A binding site built mostly from helices poses a mixed chemical problem. Its hydrophobic side chains lie among polar and charged ones, so a binder must cover the former while leaving the latter a partner or access to water. The target here is a cell wall protein from Trichodelitschia bisporula, and the binder is an antibody Fv.

Target sequence: MRFSVTSLLTFSSLAFSLPIEQQPNANPTETAIQQTTRGLKTLSNSLNALTARNADVVSLSSQIMRNGNGLTSIMREGAYQVRRGPDLNVNEALFLTQPVNDMITQTQQTTQSWSASKRIIIGSGGKTVTLNILNDHLAAAAEFSDAMVAKMPALAKSTAQLYGTRAKMLIETAINEFKRS

Starting Fv: VH: DVQLQESGPSLVKPSQTLSLTCSVTGDAYLFLDLSWIRKFPGNRLEYMGYVDIIGNAYYNPSLKSRISITRDTSKNQYYLDLNSVTTEDTATYYCANNLGEYWGQGTLVTVSA VL: DIVLTQSPATLSVTPGNSVSLSCRASQSVSSALHWYQQKSHESPRLLIKFATTRESGIPSRFSGSGSGTDFTLSINSVETEDFGMYFCQQMYYQTYTFGGGTKLEIK

Computed backbone of the complex, before any changes:
């Protein structure tokens, strides 16, 4: 099918050059992964600020709680949107390999931020609140992982399940560290 | 279906490097985390390490100073190199995906003078 | 590293009877525990993944249970084709490990 330059540009503008947010659910799984990674990074940054010299522990504790609960909401909304979206074909799943790896890497970094902040959080009386946040993260991560696996092509389901298990393991590591005195 | 096949020498001398190749054919190699596992005489299995879907490698700490696992996605091949072998490295070597859904047939490697 | 201890080392059973095989982890592996069968001269075969999920094509007489540190593979009404080695494997963290195995043999 051949078009003039004007027709091709117009067609591209309508179908292929529109911002991804204007194309409803073209790739809700990628969006959910990216939003989760940003939420993890935001939480990690607020945790890292606790260990800085001159840290305002009261203000940062409130921010950490807000970011922690926000991450739970991001993951649960992501799981919901993934379940409503289409099944992924092989090419779509291939494009997710780097985003998924980035999300796991950020989960590991955020777990390290929890660990580094543990003494300050416990000393400030935040142990129970933090365990509640982390348990919510674990449950939401399980929901998100199950939603992603359900939408993956058959060829990618086992690998997706493995990576979901890695994410849950990282969160469980943080939980176990806070459970220890 | 995905098929895996190990290839390489069946006899290696002590102190040399054992080099094996896992060739992957079939439909779904693109999402494959590829593991190397060995079975010693006496039926003990040892997980040696794996390479993930983006090429990062993870090794059994007992082997970490001697082992390298790499891949060449253009050839659909995965490689095991084990340096400085001794007779205690005599085993049947397998490649498999991480969940063990697909296994090679195994290749016996004997380390002997 | 996470050590997996399988017991018993050998289990003798008459076909038709049921058995349970144990795998105990030195620390929690959550549900990241898998079960394999290996018959003589064959590659290992995945039976159960993630502690409880039977792999496609595995007979329903095989089932897995447990989480954390204590795991069980159950075989209801053992058939003659079930004799061989059984291994558990953890995939909880980057460094995966196998148990020492249980040999299932005819009584």
């Amino acid at each position: 099918m051949r078009f003039s330059v004007t027709s091709l540009l117009t067609f591209s503008s309508l179908a292929f050059s529109l911002p991804i947010e204007q194309q409803p659910n073209a790739n809700p799984t990628e969006t959910a992964i990216q939003q989760t990674t940003r939420g993890l990074k935001t939480l990690s940054n607020s945790l890292n600020a606790l260990t800085a010299r001159n840290a305002d522990v009261v203000s940062l504790s409130s921010q950490i709680m807000r970011n922690g609960n926000g991450l739970t909401s991001i993951m649960r909304e992501g799981a919901y949107q993934v379940r409503r979206g289409p099944d992924l074909n092989v090419n779509e799943a291939l494009f997710l390999t780097q985003p998924v790896n980035d999300m796991i890497t950020q989960t590991q970094q955020t777990t390290q931020s929890w660990s580094a902040s543990k003494r300050i959080i416990i000393g400030s009386g935040g142990k129970t609140v933090t365990l509640n946040i982390l348990n919510d993260h674990l449950a939401a991560a399980a929901e998100f992982s199950d939603a992603m696996v359900a939408k993956m092509p058959a060829l990618a389901k086992s690998t997706a399940q493995l990576y979901g298990t890695r994410a849950k393991m990282l969160i469980e590591t943080a939980i176990n560290e806070f459970k220890r005195s | 279906d995905v098929q895996l096949q190990e290839s390489g020498p069946s006899l290696v001398k002590p102190s040399q490097t054992l080099s094996l190749t896992c060739s992957v054919t079939g439909d779904a190699y693109l999402f494959l985390d590829l593991s190397w596992i060995r079975k010693f005489p006496g039926n003990r299995l040892e997980y040696m390490g794996y390479v993930d879907i983006i090429g990062n490698a993870y090794y059994n700490p007992s082997l970490k100073s001697r082992i390298s696992i790499t891949r060449d996605t253009s050839k659909n091949q995965y490689y095991l190199d084990l340096n400085s072998v001794t007779t205690e490295d005599t085993a049947t070597y397998y490649c498999a995906n991480n969940l063990g859904e697909y296994w090679g047939q195994g290749t016996l490697v004997t380390v002997s003078a | 590293d996470i050590v997996l201890t399988q017991s018993p080392a050998t289990l003798s059973v008459t076909p038709g009877n049921s058995v349970s095989l144990s795998c105990r982890a030195s620390q929690s592996v959550s549900s990241a525990l898998h079960w394999y069968q290996q018959k003589s001269h064959e590659s290992p075969r995945l039976l159960i993944k993630f502690a409880t999920t039977r792999e496609s094509g595995i007979p329903s007489r095989f089932s897995g249970s447990g989480s954390g540190t204590d795991f069980t593979l159950s075989i209801n009404s053992v058939e003659t084709e079930d004799f061989g080695m059984y291994f558990c494997q953890q995939m909880y963290y980057q460094t995966y490990t196998f148990g020492g195995g249980t040999k299932l043999e005819i009584k």

Binder residues are marked HC for the heavy chain or LC for the light chain, and unmarked residues belong to the target. Numbering runs sequentially along each chain and follows no antibody scheme. Every structure and binding outcome here is computed, and none comes from experiment. Each mutant is made from, and compared with, the best design so far, called the baseline.

The first mutant combines HC D33E, HC I54V and LC T53Q. HC D33, in CDR-H1, only grazes T159, L162 and Y163. HC I54, in CDR-H2, rests against N101, and LC T53, in CDR-L2, has no lasting contact. The set is predicted to outperform the baseline by a wide margin and replaces it. HC E33 forms a salt bridge with R166 and both packs against and hydrogen-bonds to Y163. HC V54 touches Q98 and N101, while LC Q53 hydrogen-bonds to Q161. Longer polar side chains probably reach partners that the shorter ones miss, though the credit cannot be divided.

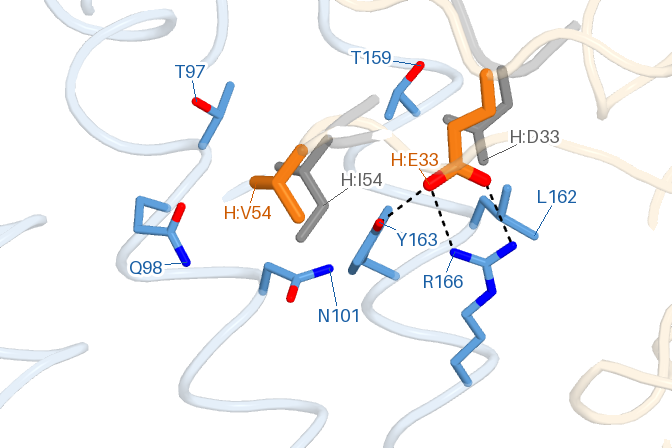
HC D33E and HC I54V near N101, Y163 and R166, with old side chains gray, new ones orange and target residues blue. In every panel, a dashed line is a polar contact in that particular model; the text follows the consensus of the predictions, so the two can differ.

Next come HC Y50D, LC Y92H and LC Y93G. HC Y50, in CDR-H2, lies against R166 and hydrogen-bonds to it. In CDR-L3, LC Y92 covers M169 and hydrogen-bonds to its backbone and to T173, while LC Y93 covers Q108 and L170 and hydrogen-bonds to Q108. Introduced together, the changes are predicted to impair binding severely. HC D50 has no stable contact, LC H92 keeps only the M169 packing, and LC G93 just brushes M169. Losing so much aromatic surface and hydrogen bonding is the likely cause, and the new negative charge forms no salt bridge with R166 to compensate.

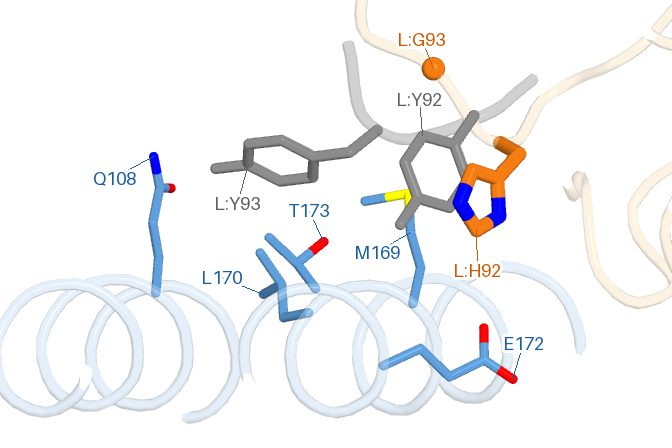
LC Y92H and LC Y93G near Q108, M169, L170 and T173.

LC Q94N shortens a CDR-L3 residue that scarcely meets Q108. This mutant is expected to bind about as well as the baseline, which stays. LC N94 has no persistent contact, suggesting that the original one contributes little.

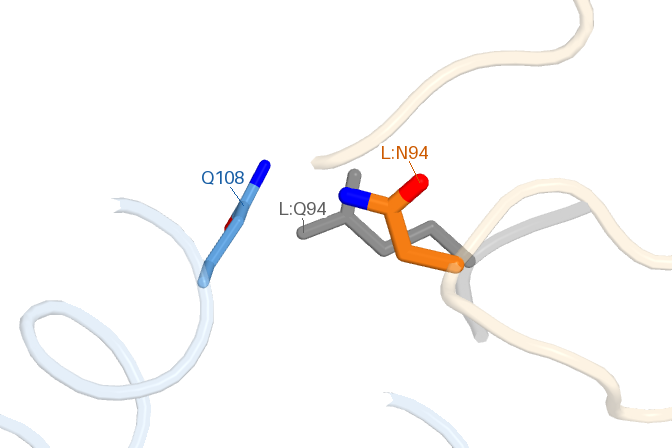
LC Q94N beside Q108.

Three phenylalanines enter with HC Y50F, HC I53F and LC Y93F. The tyrosines hydrogen-bond to R166 and Q108 respectively, and HC I53, in CDR-H2, packs against T97 and Y163. The set underperforms the baseline in the prediction. Both former tyrosines keep their packing but lose their hydrogen bonds, while HC F53 adds V100 and T159 to its contacts. The hydroxyls may matter, or the new ring may fit poorly.

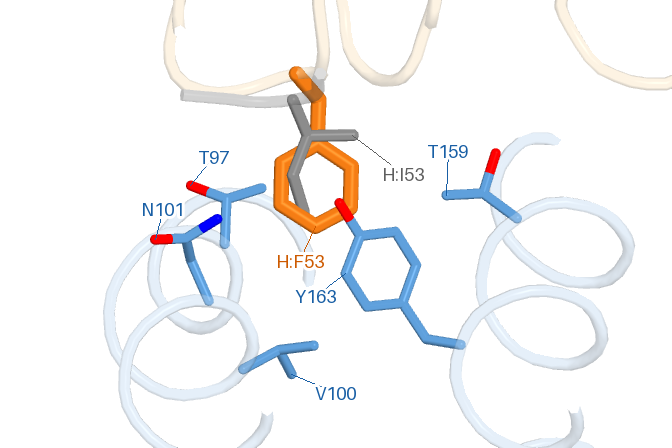
HC I53F among T97, V100, T159 and Y163.

LC F50T and LC Y96D replace a CDR-L2 ring lying on Q161 and T165 and a CDR-L3 tyrosine hydrogen-bonded to R166. Together they weaken predicted binding. Neither new residue holds a contact, probably because both are too short. Once again, aspartate fails to take over a tyrosine's interaction with R166.

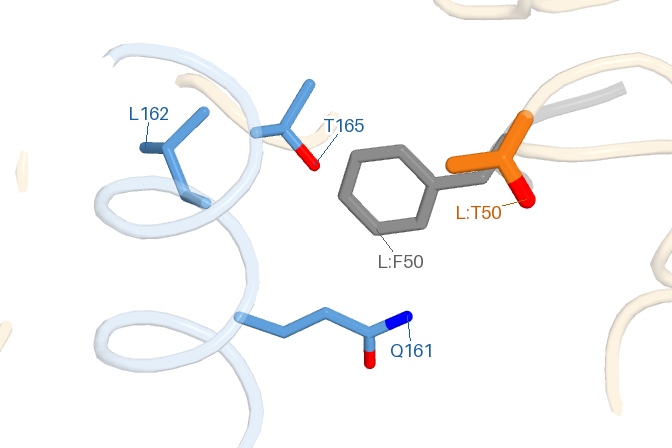
LC F50T near Q161, L162 and T165.

The next pair is LC S30D and LC M91L. LC S30, in CDR-L1, hydrogen-bonds to E172, and LC M91, in CDR-L3, packs against L162. The mutant is predicted to be a better binder and becomes the baseline. LC D30 forms a salt bridge with K168, and LC L91 still meets L162. Elsewhere, LC Y92 gains a hydrogen bond to the K168 backbone and HC F31 packs against T159, while HC E101 loses its bond to S158. The charge pair is a plausible cause, although the less flexible leucine may also help.

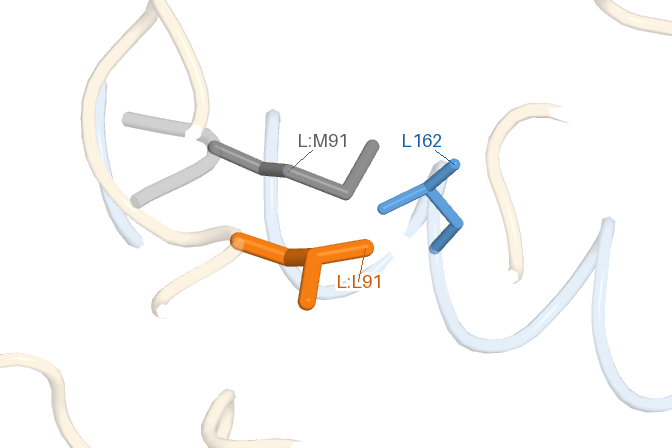
LC M91L beside L162.

HC V54I, LC D30S and LC Q53T restore three starting residues. The outgoing valine touches Q98 and N101, the aspartate pairs with K168, and the glutamine bonds to Q161. The computed result falls below the baseline. HC I54 adds T97 and LC S30 regains E172, but the K168 salt bridge and Q161 hydrogen bond disappear, along with some packing elsewhere. The two polar losses seem the likeliest explanation.

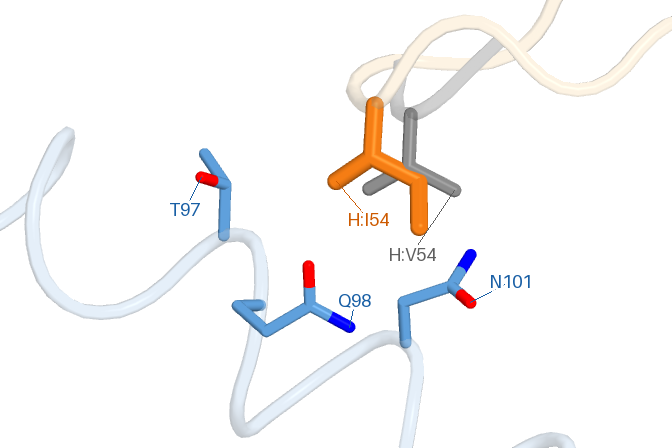
HC V54I near T97, Q98 and N101.

LC F50L alone replaces the ring that now packs against Q161 and L162. It is predicted to impair binding greatly. The leucine retains only Q161, and both the LC Q53 hydrogen bond and the HC F31 packing on T159 are lost. Hydrophobicity alone appears insufficient here, and the ring's broad, flat shape may be what suits this surface.

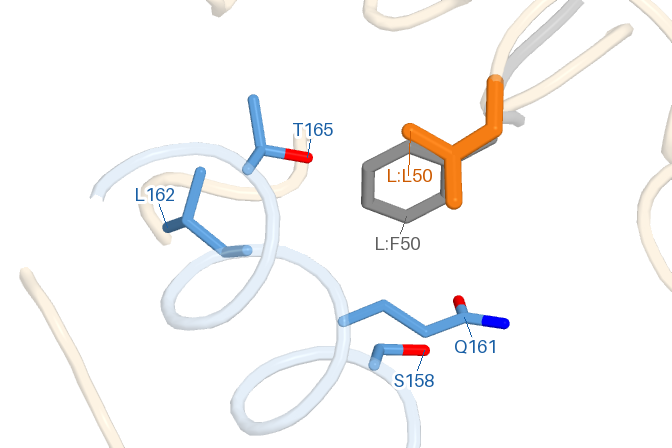
LC F50L near S158, Q161, L162 and T165.

Another mutant carries HC L30R, HC D52Y and HC I53T. HC L30, in CDR-H1, touches L94; HC D52, in CDR-H2, hydrogen-bonds to N101; and HC I53 meets T97 and Y163. It is modelled as a worse binder than the baseline. HC R30 still touches L94, HC Y52 trades the N101 bond for packing on R166, and HC T53 keeps only T97. HC F31 also loses T97 and T159. Reduced packing and the missing hydrogen bond may both contribute.

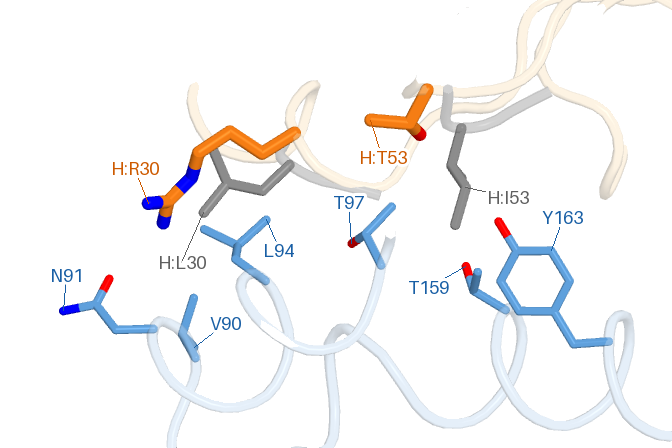
HC L30R and HC I53T near L94, T97 and Y163.

HC F31L alters a CDR-H1 ring that contacts A93, L94, T97, L155, A156 and T159. The change is predicted to outperform the baseline and is carried forward. HC L31 packs against A93, L94 and A156, with a backbone hydrogen bond to T159. HC V2 and HC L32 now reach L155, and HC A28 reaches V90, so the smaller side chain may let its neighbors settle closer. However, HC L30 leaves L94, LC F50 leaves L162, and LC Q53 loses Q161. Since the last two losses also accompany LC F50L, they alone cannot explain that mutant's large penalty.

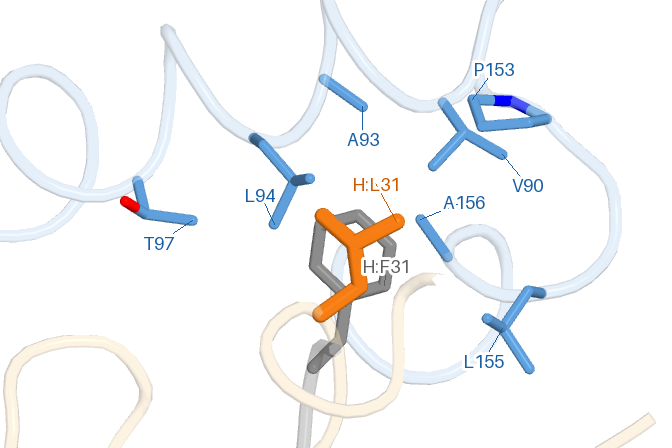
HC F31L among V90, A93, L94, L155 and A156.

HC I53L and HC N56G both fall in CDR-H2, where the isoleucine touches T97, V100 and Y163 and the asparagine skims N101. Together they leave predicted binding essentially unchanged and are not kept. HC L53 exchanges V100 for T159, and HC G56 has no regular contact. Similar packing and the loss of a marginal contact would account for the tie.

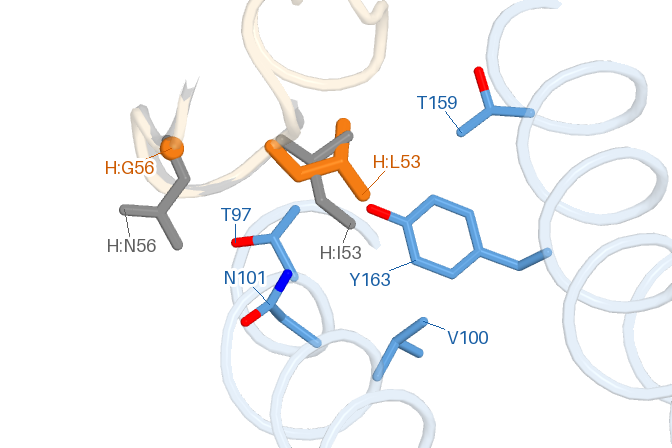
HC I53L and HC N56G near T97, V100, N101, T159 and Y163.

HC L30F, LC K49D and LC F50H follow. HC L30 now only grazes L94 and T97, the framework residue LC K49 hydrogen-bonds to S158, and LC F50 rests on Q161. The mutant is expected to bind less well than the baseline. The light-chain replacements keep those contacts, and HC F30 spreads across V90, A93, L94, L155 and A156. The binder shifts, however, and HC V2, HC A28 and HC L31 lose L155, V90 and A93 respectively. The new ring may displace its neighbors, but the light-chain changes could also be responsible.

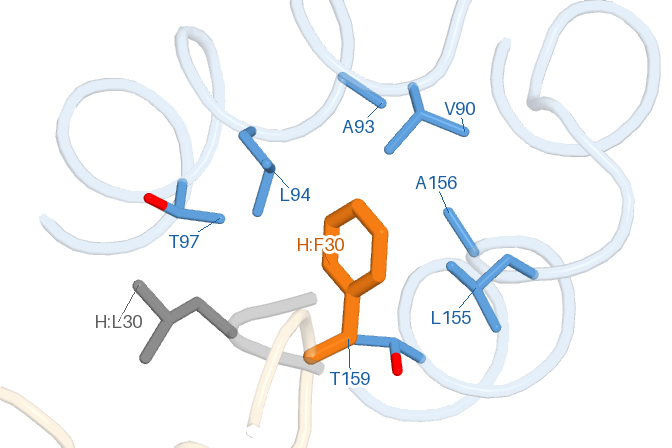
HC L30F among V90, A93, L94, L155 and A156.

HC I53L returns, paired with HC L99A. HC I53 touches T97, V100 and Y163, while HC L99, in CDR-H3, meets S158 and L162. The pair is predicted to outperform the baseline and takes its place. HC L53 again contacts T97, T159 and Y163, HC A99 keeps only S158, and LC Q53 recovers its bond to Q161. The earlier tie involving HC I53L hints that alanine helps, perhaps by relieving crowding, but neither change is tested alone.

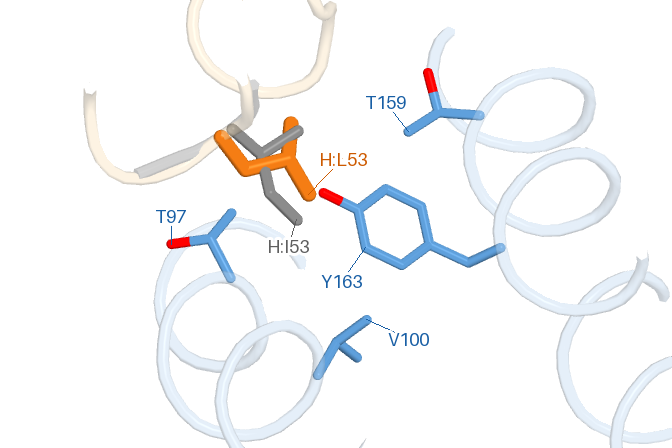
HC I53L among T97, V100, T159 and Y163.

HC V54I on its own enlarges the residue lying against Q98 and N101. It has no appreciable effect on predicted binding, so valine stays. Isoleucine touches the same two residues, which suggests that the earlier triple reversion suffers mainly from its light-chain changes.

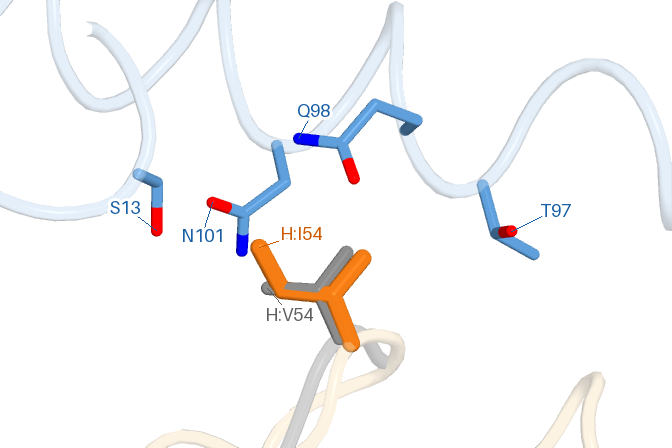
HC V54I, with the old binder laid onto the new pose and S13, T97, Q98 and N101 drawn.

The best design carries HC F31L, HC D33E, HC I53L, HC I54V and HC L99A, together with LC S30D, LC T53Q and LC M91L. Its interface is modelled with confidence, and it is predicted to bind far better than the starting Fv.

Final Fv: VH: DVQLQESGPSLVKPSQTLSLTCSVTGDAYLLLELSWIRKFPGNRLEYMGYVDLVGNAYYNPSLKSRISITRDTSKNQYYLDLNSVTTEDTATYYCANNAGEYWGQGTLVTVSA VL: DIVLTQSPATLSVTPGNSVSLSCRASQSVDSALHWYQQKSHESPRLLIKFATQRESGIPSRFSGSGSGTDFTLSINSVETEDFGMYFCQQLYYQTYTFGGGTKLEIK

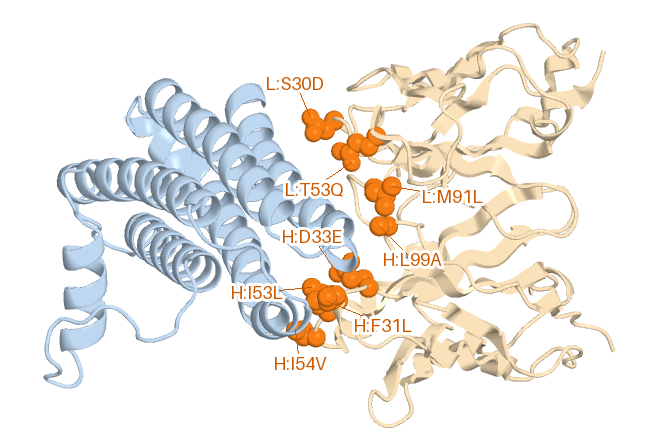
The final complex, with the target pale blue, the binder pale orange and side chains that differ from the start shown as orange spheres.

The predictions favor moderate aliphatic side chains along the heavy-chain contact: leucine at HC 31 against A93, L94 and A156, leucine at HC 53 against T97, T159 and Y163, and valine or isoleucine at HC 54. Around L162 they favor phenylalanine at LC 50, with leucine at LC 91 and a small residue at HC 99 nearby. Tyrosines at LC 92 and LC 93 cover M169.

The favored polar partners are glutamate at HC 33 and tyrosines at HC 50 and LC 96 for R166, aspartate at LC 30 for K168 despite the nearby E172, glutamine at LC 53 for Q161, and aspartate at HC 52 for N101. Most of these preferences rest on grouped changes, and the firmest are the isolated ones at HC 31 and LC 50. The predictions argue against replacing the LC 50 ring, stripping the interface tyrosines of their rings or hydroxyls, and adding heavy-chain bulk merely to gain contacts.